# A nanobody against an Acinetobacter STAS-like domain-containing protein

The surface this nanobody covers is made of short helical stretches and neighboring loops, where aromatic and aliphatic side chains lie among charged ones. It belongs to a STAS-like domain-containing protein from Acinetobacter, and the sequence shown may be just one domain of that protein. All structures and binding effects here are computed predictions, with no experimental measurements behind them.

Target: MNLIVANEFYRRPLGRYKSQGTYTGEAFREDILIPKLQQLADGEKFIVDFTGVTMNGSSFLEEAFGGLVRNHGYSLQRLKEIFEFKFPRRPSLEEKVWQYIHDAEKEKKNK

Starting nanobody: QVQLVESGGGLVQPGRSLRLSCAASGYTFSLYAYAWYRQAPGKQRELVASIFTTGRANYADSVKGRFTISRDNGKNTVYLQMNSLKPEDTAVYYCNVPGPDYWGQGTQVTVSS

Backbone model:
């Protein structure tokens, strides 16, 4: 499964919650990621491709991907089996996304 | 490249309905999100509704419950069903592909007695 975020969502996603706008991290998680994850075949990879996206804010990325753990019960281990990220303009953002997922899982386990 | 042609606009009385269509051509229709915007004279263009490849939709508060966006991947067409039309809905309505930022030419909707 290949998701081109700029085409299927927006080229300038910004903000955390749906209350803050249309193209936010919560919107991306709930309206794109979750429906596509539910259709994913066993053993199929999910390529999340940020080609053409010109804004990659920390609030957007943390809510989108950290929220998979907090709001939908995914584990870091499971998401590493599923996701491949492409950040052609800022490759270091992949490490940040994995850190957001890790931190969300750590916070959930400490509760 | 995606090309967008809107149709279905016109002059209608308040309380009536219109259905706008946006015929898309060129690249693969099913791989894109779509949106409807509108622009009244002297006002900024505003988002009316958007629809994602998943079928999930979003609406401006001013049109929630009255307007419905839909897509038909078999016909390469996006629709805007506009019910309970008000004079405030008078505008040029534009079909848009948010990703590559392509726009149609627009179709005029006029709601007046």

Numbering is sequential along each chain, without an antibody numbering scheme. Each trial makes substitutions in the nanobody and is compared with the working design, the best one so far.

## CDR1 and its neighboring loops

What happens with Y32T/D101Y? The pair is predicted to destabilize the complex greatly, and no reliable binding arrangement emerges. In the starting design, Y32 of CDR1 rests against target N7, while D101 of CDR3 forms a salt bridge with target R11. Losing both an aromatic surface and a charge pair could explain the result, but this trial cannot separate them.

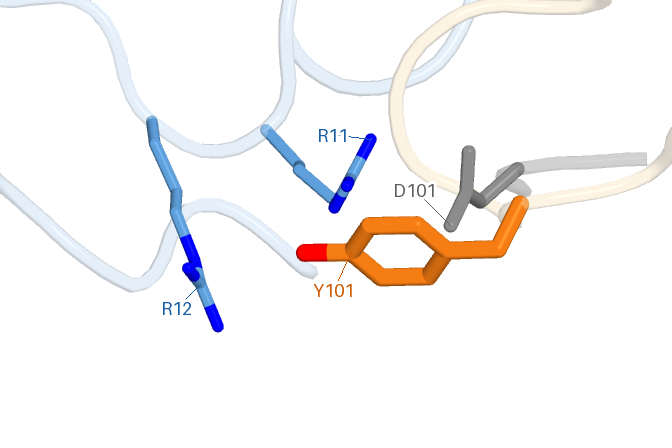
D101Y near target R11 and R12, laid onto the earlier design's pose, with the old side chain gray, the new one orange and target residues blue. These views use one predicted model apiece and draw its polar contacts as dashes; a bond that most other predictions lack is treated as absent in the text.

How does S30E/Y34F/T53I fare? The calculation strongly disfavors it and cannot place the nanobody with confidence. Binder S30 and Y34, both in CDR1, have no lasting target contact to lose. T53 in CDR2 hydrogen-bonds to target E8, which isoleucine's side chain cannot do. That makes T53I a suspect, although the CDR1 substitutions might also disturb their own loop.

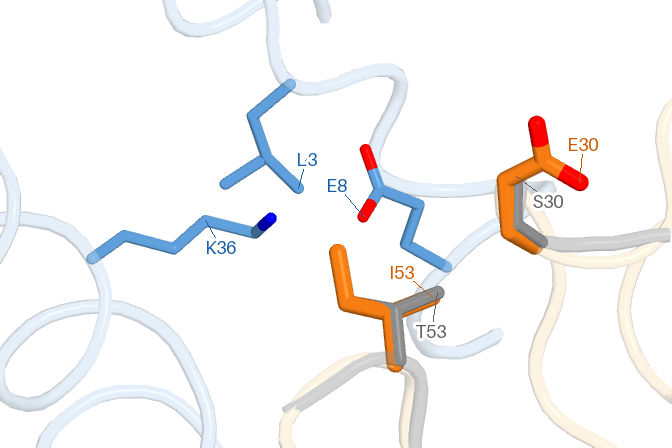
T53I and S30E, laid onto the earlier design's pose, with target L3, E8 and K36.

What does A33W/F52L/N58H do? A large destabilization is predicted, with the binding geometry left uncertain. Binder A33 lies against target E8 and shares a backbone-to-backbone hydrogen bond with target N7, a close approach that may leave little room for tryptophan. In CDR2, F52 contacts target F9, Y23, D31 and I32, and leucine offers less surface to them. Binder N58 only grazes target T22 and D31.

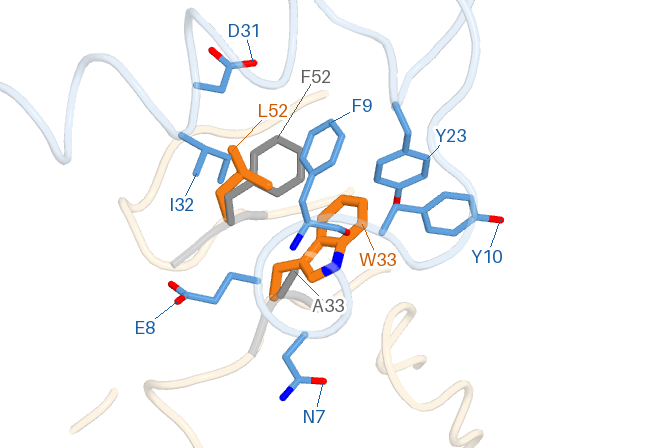
A33W and F52L, laid onto the earlier design's pose, with target N7 to Y10, Y23, D31 and I32.

And A33L/F52L/R56K? This too is heavily disfavored, without a dependable model of the complex. It again enlarges binder A33 and removes the F52 ring. It also alters R56 in CDR2, which lies along target D31 and P35, forms a salt bridge with D31 and hydrogen-bonds to the backbone of target E30. Lysine keeps the charge but has fewer hydrogen-bonding options. Any of these changes could contribute.

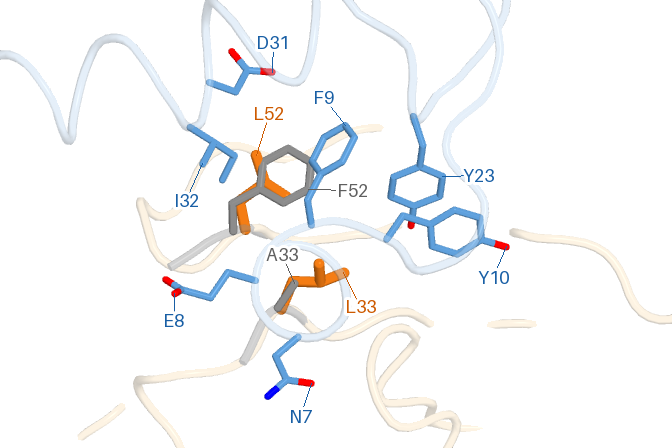
F52L and A33L with target N7 to Y10, Y23, D31 and I32.

## The target loops around Y23 and R11

What is the effect of S50D? It is predicted to destabilize the complex. Binder S50, at the start of CDR2, only brushes target T22 and Y23, whereas aspartate hydrogen-bonds to Y23. The new contact does not explain the loss. One possibility is that moving a carboxylate out of water and into the interface costs more than the hydrogen bond returns.

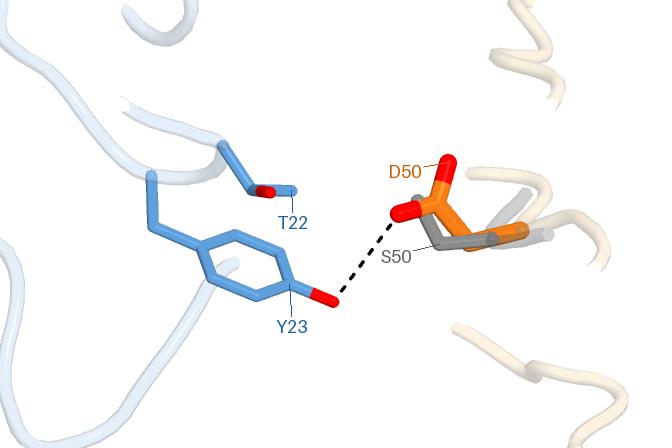
S50D beside target T22 and Y23.

How does the calculation treat T53S/P98W? It disfavors the pair by a wide margin and finds no trustworthy placement. Serine keeps the hydroxyl that binder T53 offers target E8, but lacks its methyl group. P98 in CDR3 sits against target Y10, and its backbone hydrogen-bonds to target R11. Replacing a compact, rigid proline with tryptophan could upset that fit, though neither substitution is tested alone.

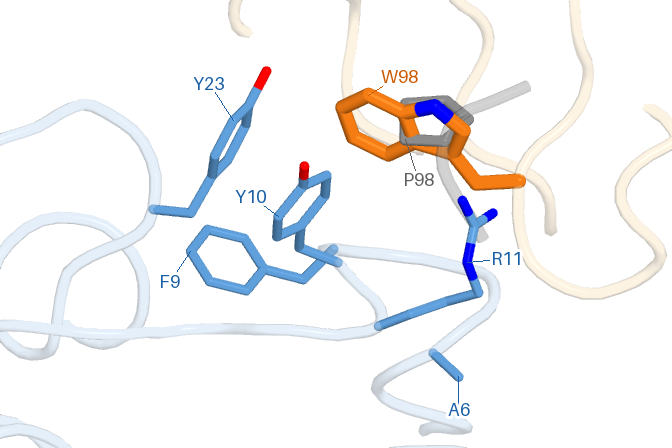
P98W with target A6, F9, Y10, R11 and Y23.

What about D101Y by itself? The calculation disfavors it. Tyrosine still lies against target R11, but the salt bridge is gone, suggesting that the negative charge matters here. The predicted loss is smaller than with Y32T/D101Y, so Y32T appears to add a penalty of its own in that pair.

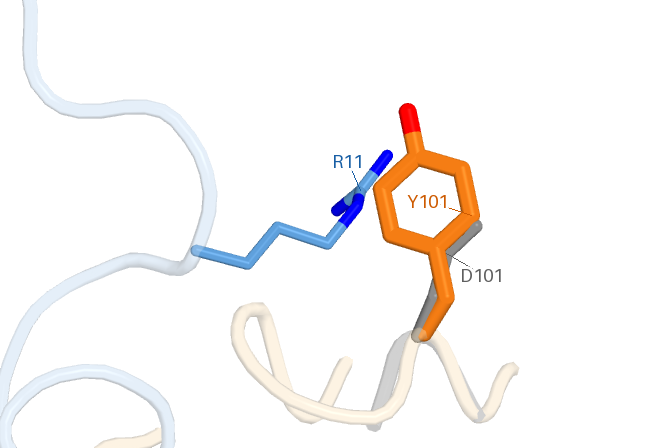
D101Y beside target R11.

## CDR2 and the helix bearing target D31

Where does Y32F/S50P/R56S leave the design? It is predicted to stabilize the complex and becomes the working design. Binder F32 meets target N7 just as tyrosine did. P50 now nestles against target T22 and Y23, suggesting that this spot suits a small nonpolar ring better than the aspartate tried earlier.

Binder S56 still touches target D31, but gives up arginine's salt bridge, its hydrogen bond to target E30 and its contact with target P35. Meanwhile the unchanged binder N58 gains a hydrogen bond to target D31. No single substitution can take the credit, but the salt bridge is dispensable in this combination.

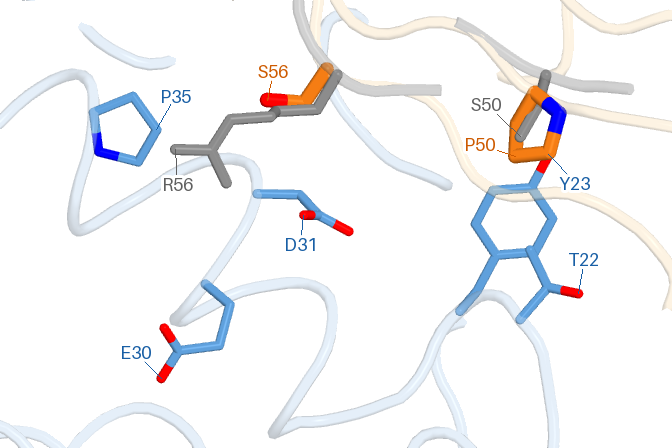
R56S and S50P with target T22, Y23, E30, D31 and P35.

What follows from F32Y/T53I/S56R? The calculation puts it far below the working design and gives no convincing arrangement of the complex. Tyrosine at binder position 32 and arginine at 56 both contact the target in the starting design, so suspicion again falls on T53I and the missing hydroxyl beside target E8. The restored residues could, however, behave differently alongside binder P50.

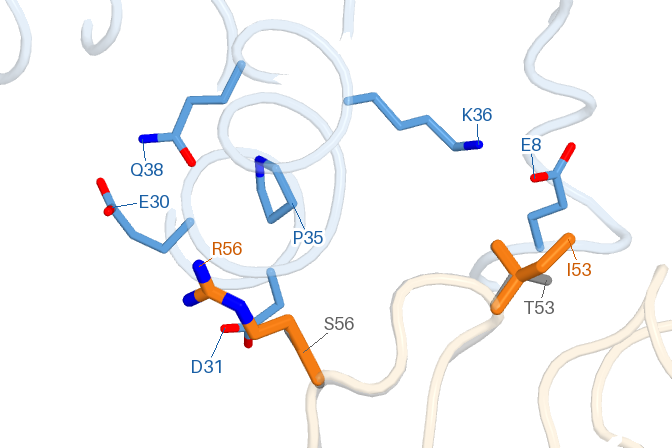
S56R and T53I with target E8, E30, D31, P35, K36 and Q38.

How is T54R received? This one substitution is predicted to destabilize the complex severely, leaving the nanobody's position unresolved. Binder T54 in CDR2 hydrogen-bonds to the backbone of target D31 and fits against target I32, P35 and K36. Arginine is probably too long for a site so close to the helix, and it would bring a positive charge near that lysine.

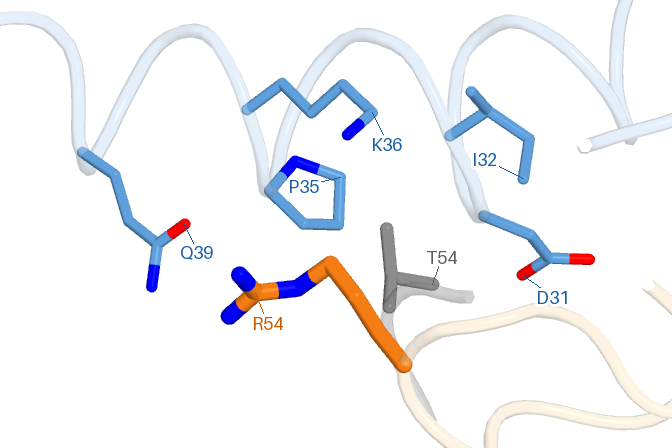
T54R with target D31, I32, P35, K36 and Q39.

What does A35M/S56K/N58V change? The set is strongly disfavored. In CDR1, methionine makes fuller contact with target Y23 than the glancing touch of binder A35. Binder K56 lies against target D31, as serine did, without forming a salt bridge. Binder V58 contacts target T22 but loses asparagine's hydrogen bond to target D31. That lost bond, or crowding by methionine, may outweigh the added nonpolar contact.

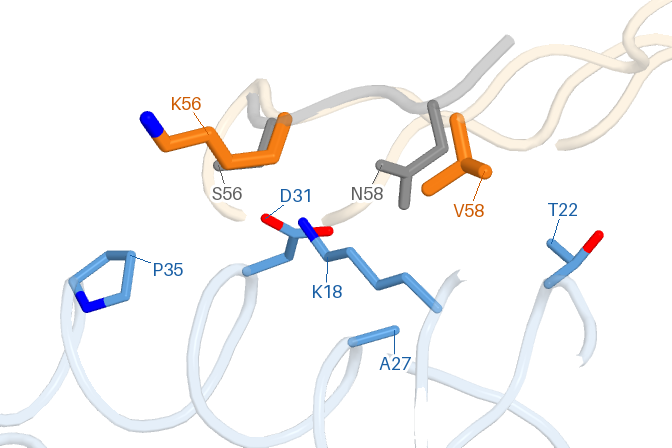
N58V and S56K with target K18, T22, A27, D31 and P35.

What comes of F52L/T53D/T54V? A steep loss of stability is predicted, and no credible binding mode is found. Leucine removes the binder's ring from among target F9, Y23, D31 and I32. Aspartate sets a negative charge beside target E8, and valine keeps threonine's shape without the hydroxyl available to the target D31 backbone. Each is a plausible cause.

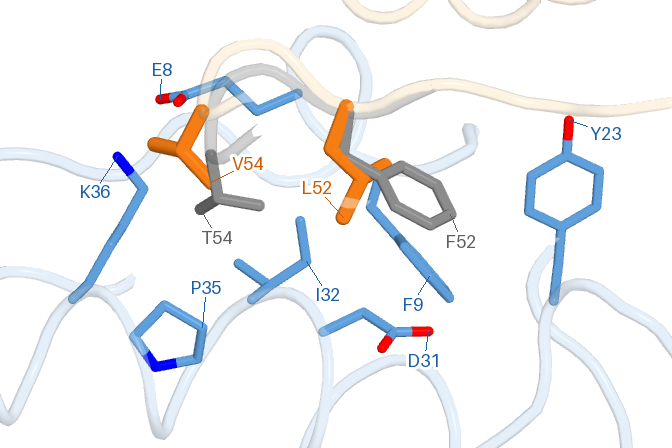
F52L and T54V, laid onto the earlier design's pose, with target E8, F9, Y23, D31, I32, P35 and K36.

## The surface around target F9

What does F52R do? The calculation disfavors it sharply and cannot settle on a placement. Although target D31 offers an opposite charge nearby, binder F52 also lies against the largely nonpolar side chains of target F9, Y23 and I32. A flexible, charged arginine is probably a poor replacement for a flat hydrophobic ring in those surroundings.

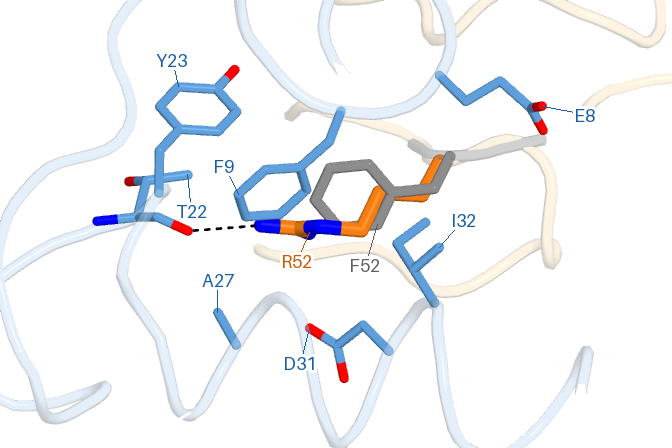
F52R with target E8, F9, T22, Y23, A27, D31 and I32.

How does L31S/F32L/P98Y compare? It is predicted to be much less stable in complex, with no well-defined geometry. Binder L31 in CDR1 makes only marginal contact with target N7 and E8. The other substitutions remove the ring beside target N7 and the proline beside target Y10 and R11. Both positions also change in earlier disfavored combinations, but their individual effects here remain unknown.

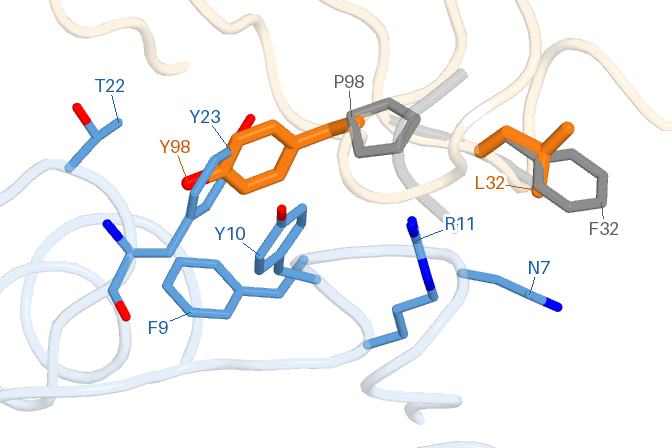
P98Y and F32L, laid onto the earlier design's pose, with target N7, F9, Y10, R11, T22 and Y23.

What is the outcome of F52W? It is disfavored, though less severely than F52R. Tryptophan retains phenylalanine's contacts with target F9, Y23, D31 and I32, so the contacts alone do not account for the loss. Taken together, the variants suggest that an aromatic ring suits the site and that phenylalanine is closer to the size it accommodates.

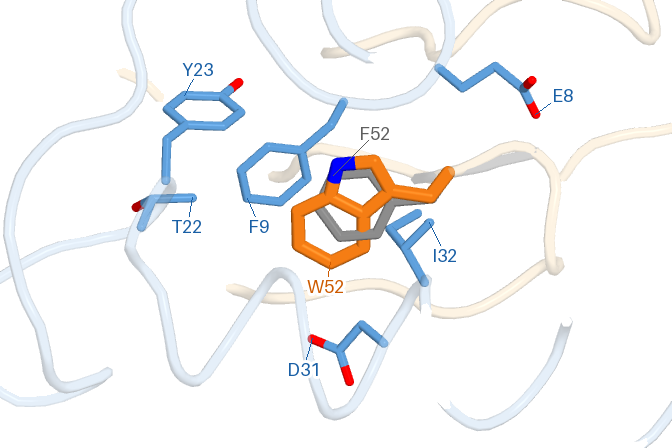
F52W with target E8, F9, T22, Y23, D31 and I32.

## The rim of the interface

What happens with T53K/S56F? The pair is predicted to destabilize the complex substantially. Binder K53 trades threonine's hydrogen bond to target E8 for a salt bridge, but also comes close to the positive charge of target K36. Binder F56 keeps the contact with target D31 and extends it to target P35. Repulsion between the lysines may outweigh these new contacts.

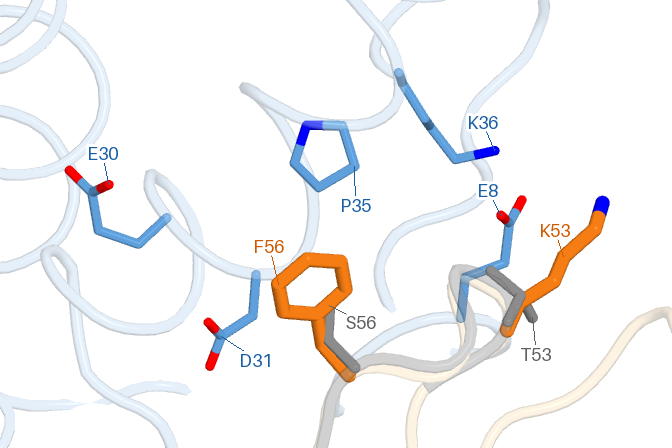
T53K and S56F with target E8, E30, D31, P35 and K36.

And with F32Y/S56F? The calculation favors this pair, which is carried into the working design. Binder Y32 rests on target N7 as phenylalanine did, while F56 again spans target D31 and P35. An aromatic face against proline is a common favorable arrangement and may explain the gain, although F32Y could contribute. Since S56F appears in both trials, T53K is the likelier source of the preceding loss.

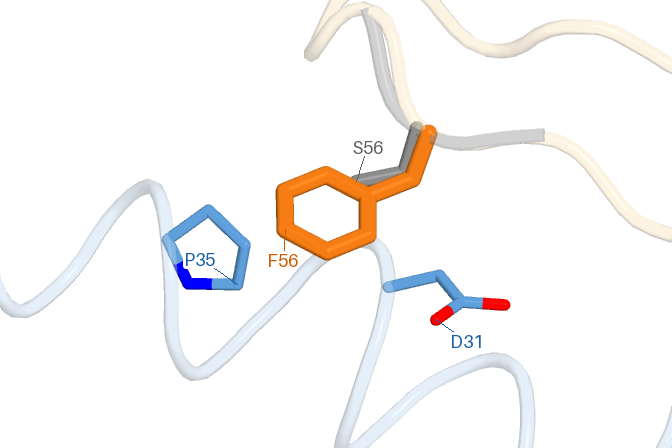
S56F with target D31 and P35.

What does P100L bring? It is predicted to stabilize the complex and joins the working design. Binder P100 in CDR3 only skims target N7, and leucine has no persistent target contact, so the contacts do not explain the gain. Removing proline's backbone constraint might let the loop seat its neighbors P98 and D101 more comfortably.

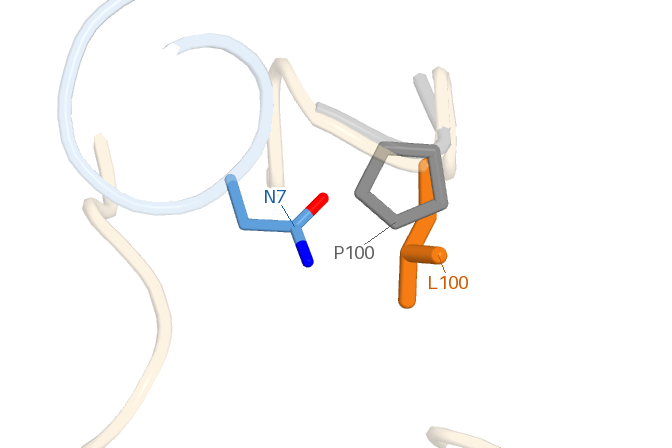
P100L near target N7.

## The whole interface

The best design overall carries S50P/R56F/P100L relative to the start, with binder position 32 back at tyrosine. The calculation favors it strongly over the starting nanobody and models its interface with confidence.

Final nanobody: QVQLVESGGGLVQPGRSLRLSCAASGYTFSLYAYAWYRQAPGKQRELVAPIFTTGFANYADSVKGRFTISRDNGKNTVYLQMNSLKPEDTAVYYCNVPGLDYWGQGTQVTVSS

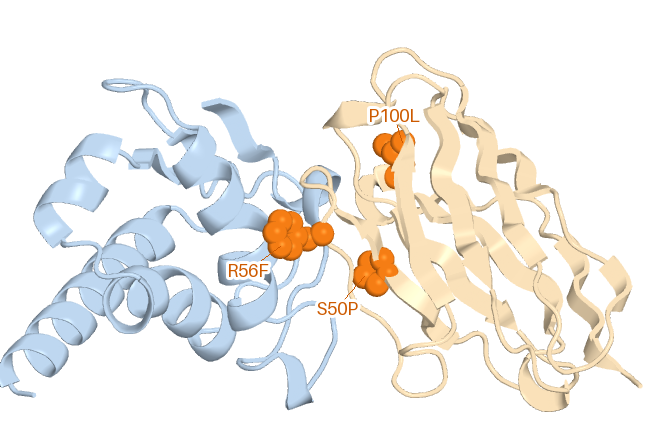
The final complex, with the target pale blue, the binder pale orange and side chains that differ from the start as orange spheres.

The predictions favor an interface built around CDR2. Binder position 52 is best served by phenylalanine among target F9, Y23, D31 and I32. Threonines at binder positions 53 and 54 offer compact hydrogen-bonding groups to target E8 and the target D31 backbone. The favored combinations add binder P50 against target T22 and Y23, alongside framework L47, with F56 over target D31 and P35 and N58 hydrogen-bonded to target D31.

In the other loops, the predictions favor an aromatic residue at binder position 32 beside target N7, aspartate at 101 to pair with target R11, and leucine over proline at 100. Small A33 and P98 keep the binder's backbone bonded to target N7 and R11, although they are only ever changed in combinations.

The substitutions to avoid, by these calculations, are arginine or tryptophan at binder position 52, arginine at 54, aspartate at 50, tyrosine at 101 and probably lysine or isoleucine at 53. On this surface, well-fitted rings and short polar side chains are predicted to serve better than added charges, even charges that make a new hydrogen bond or salt bridge.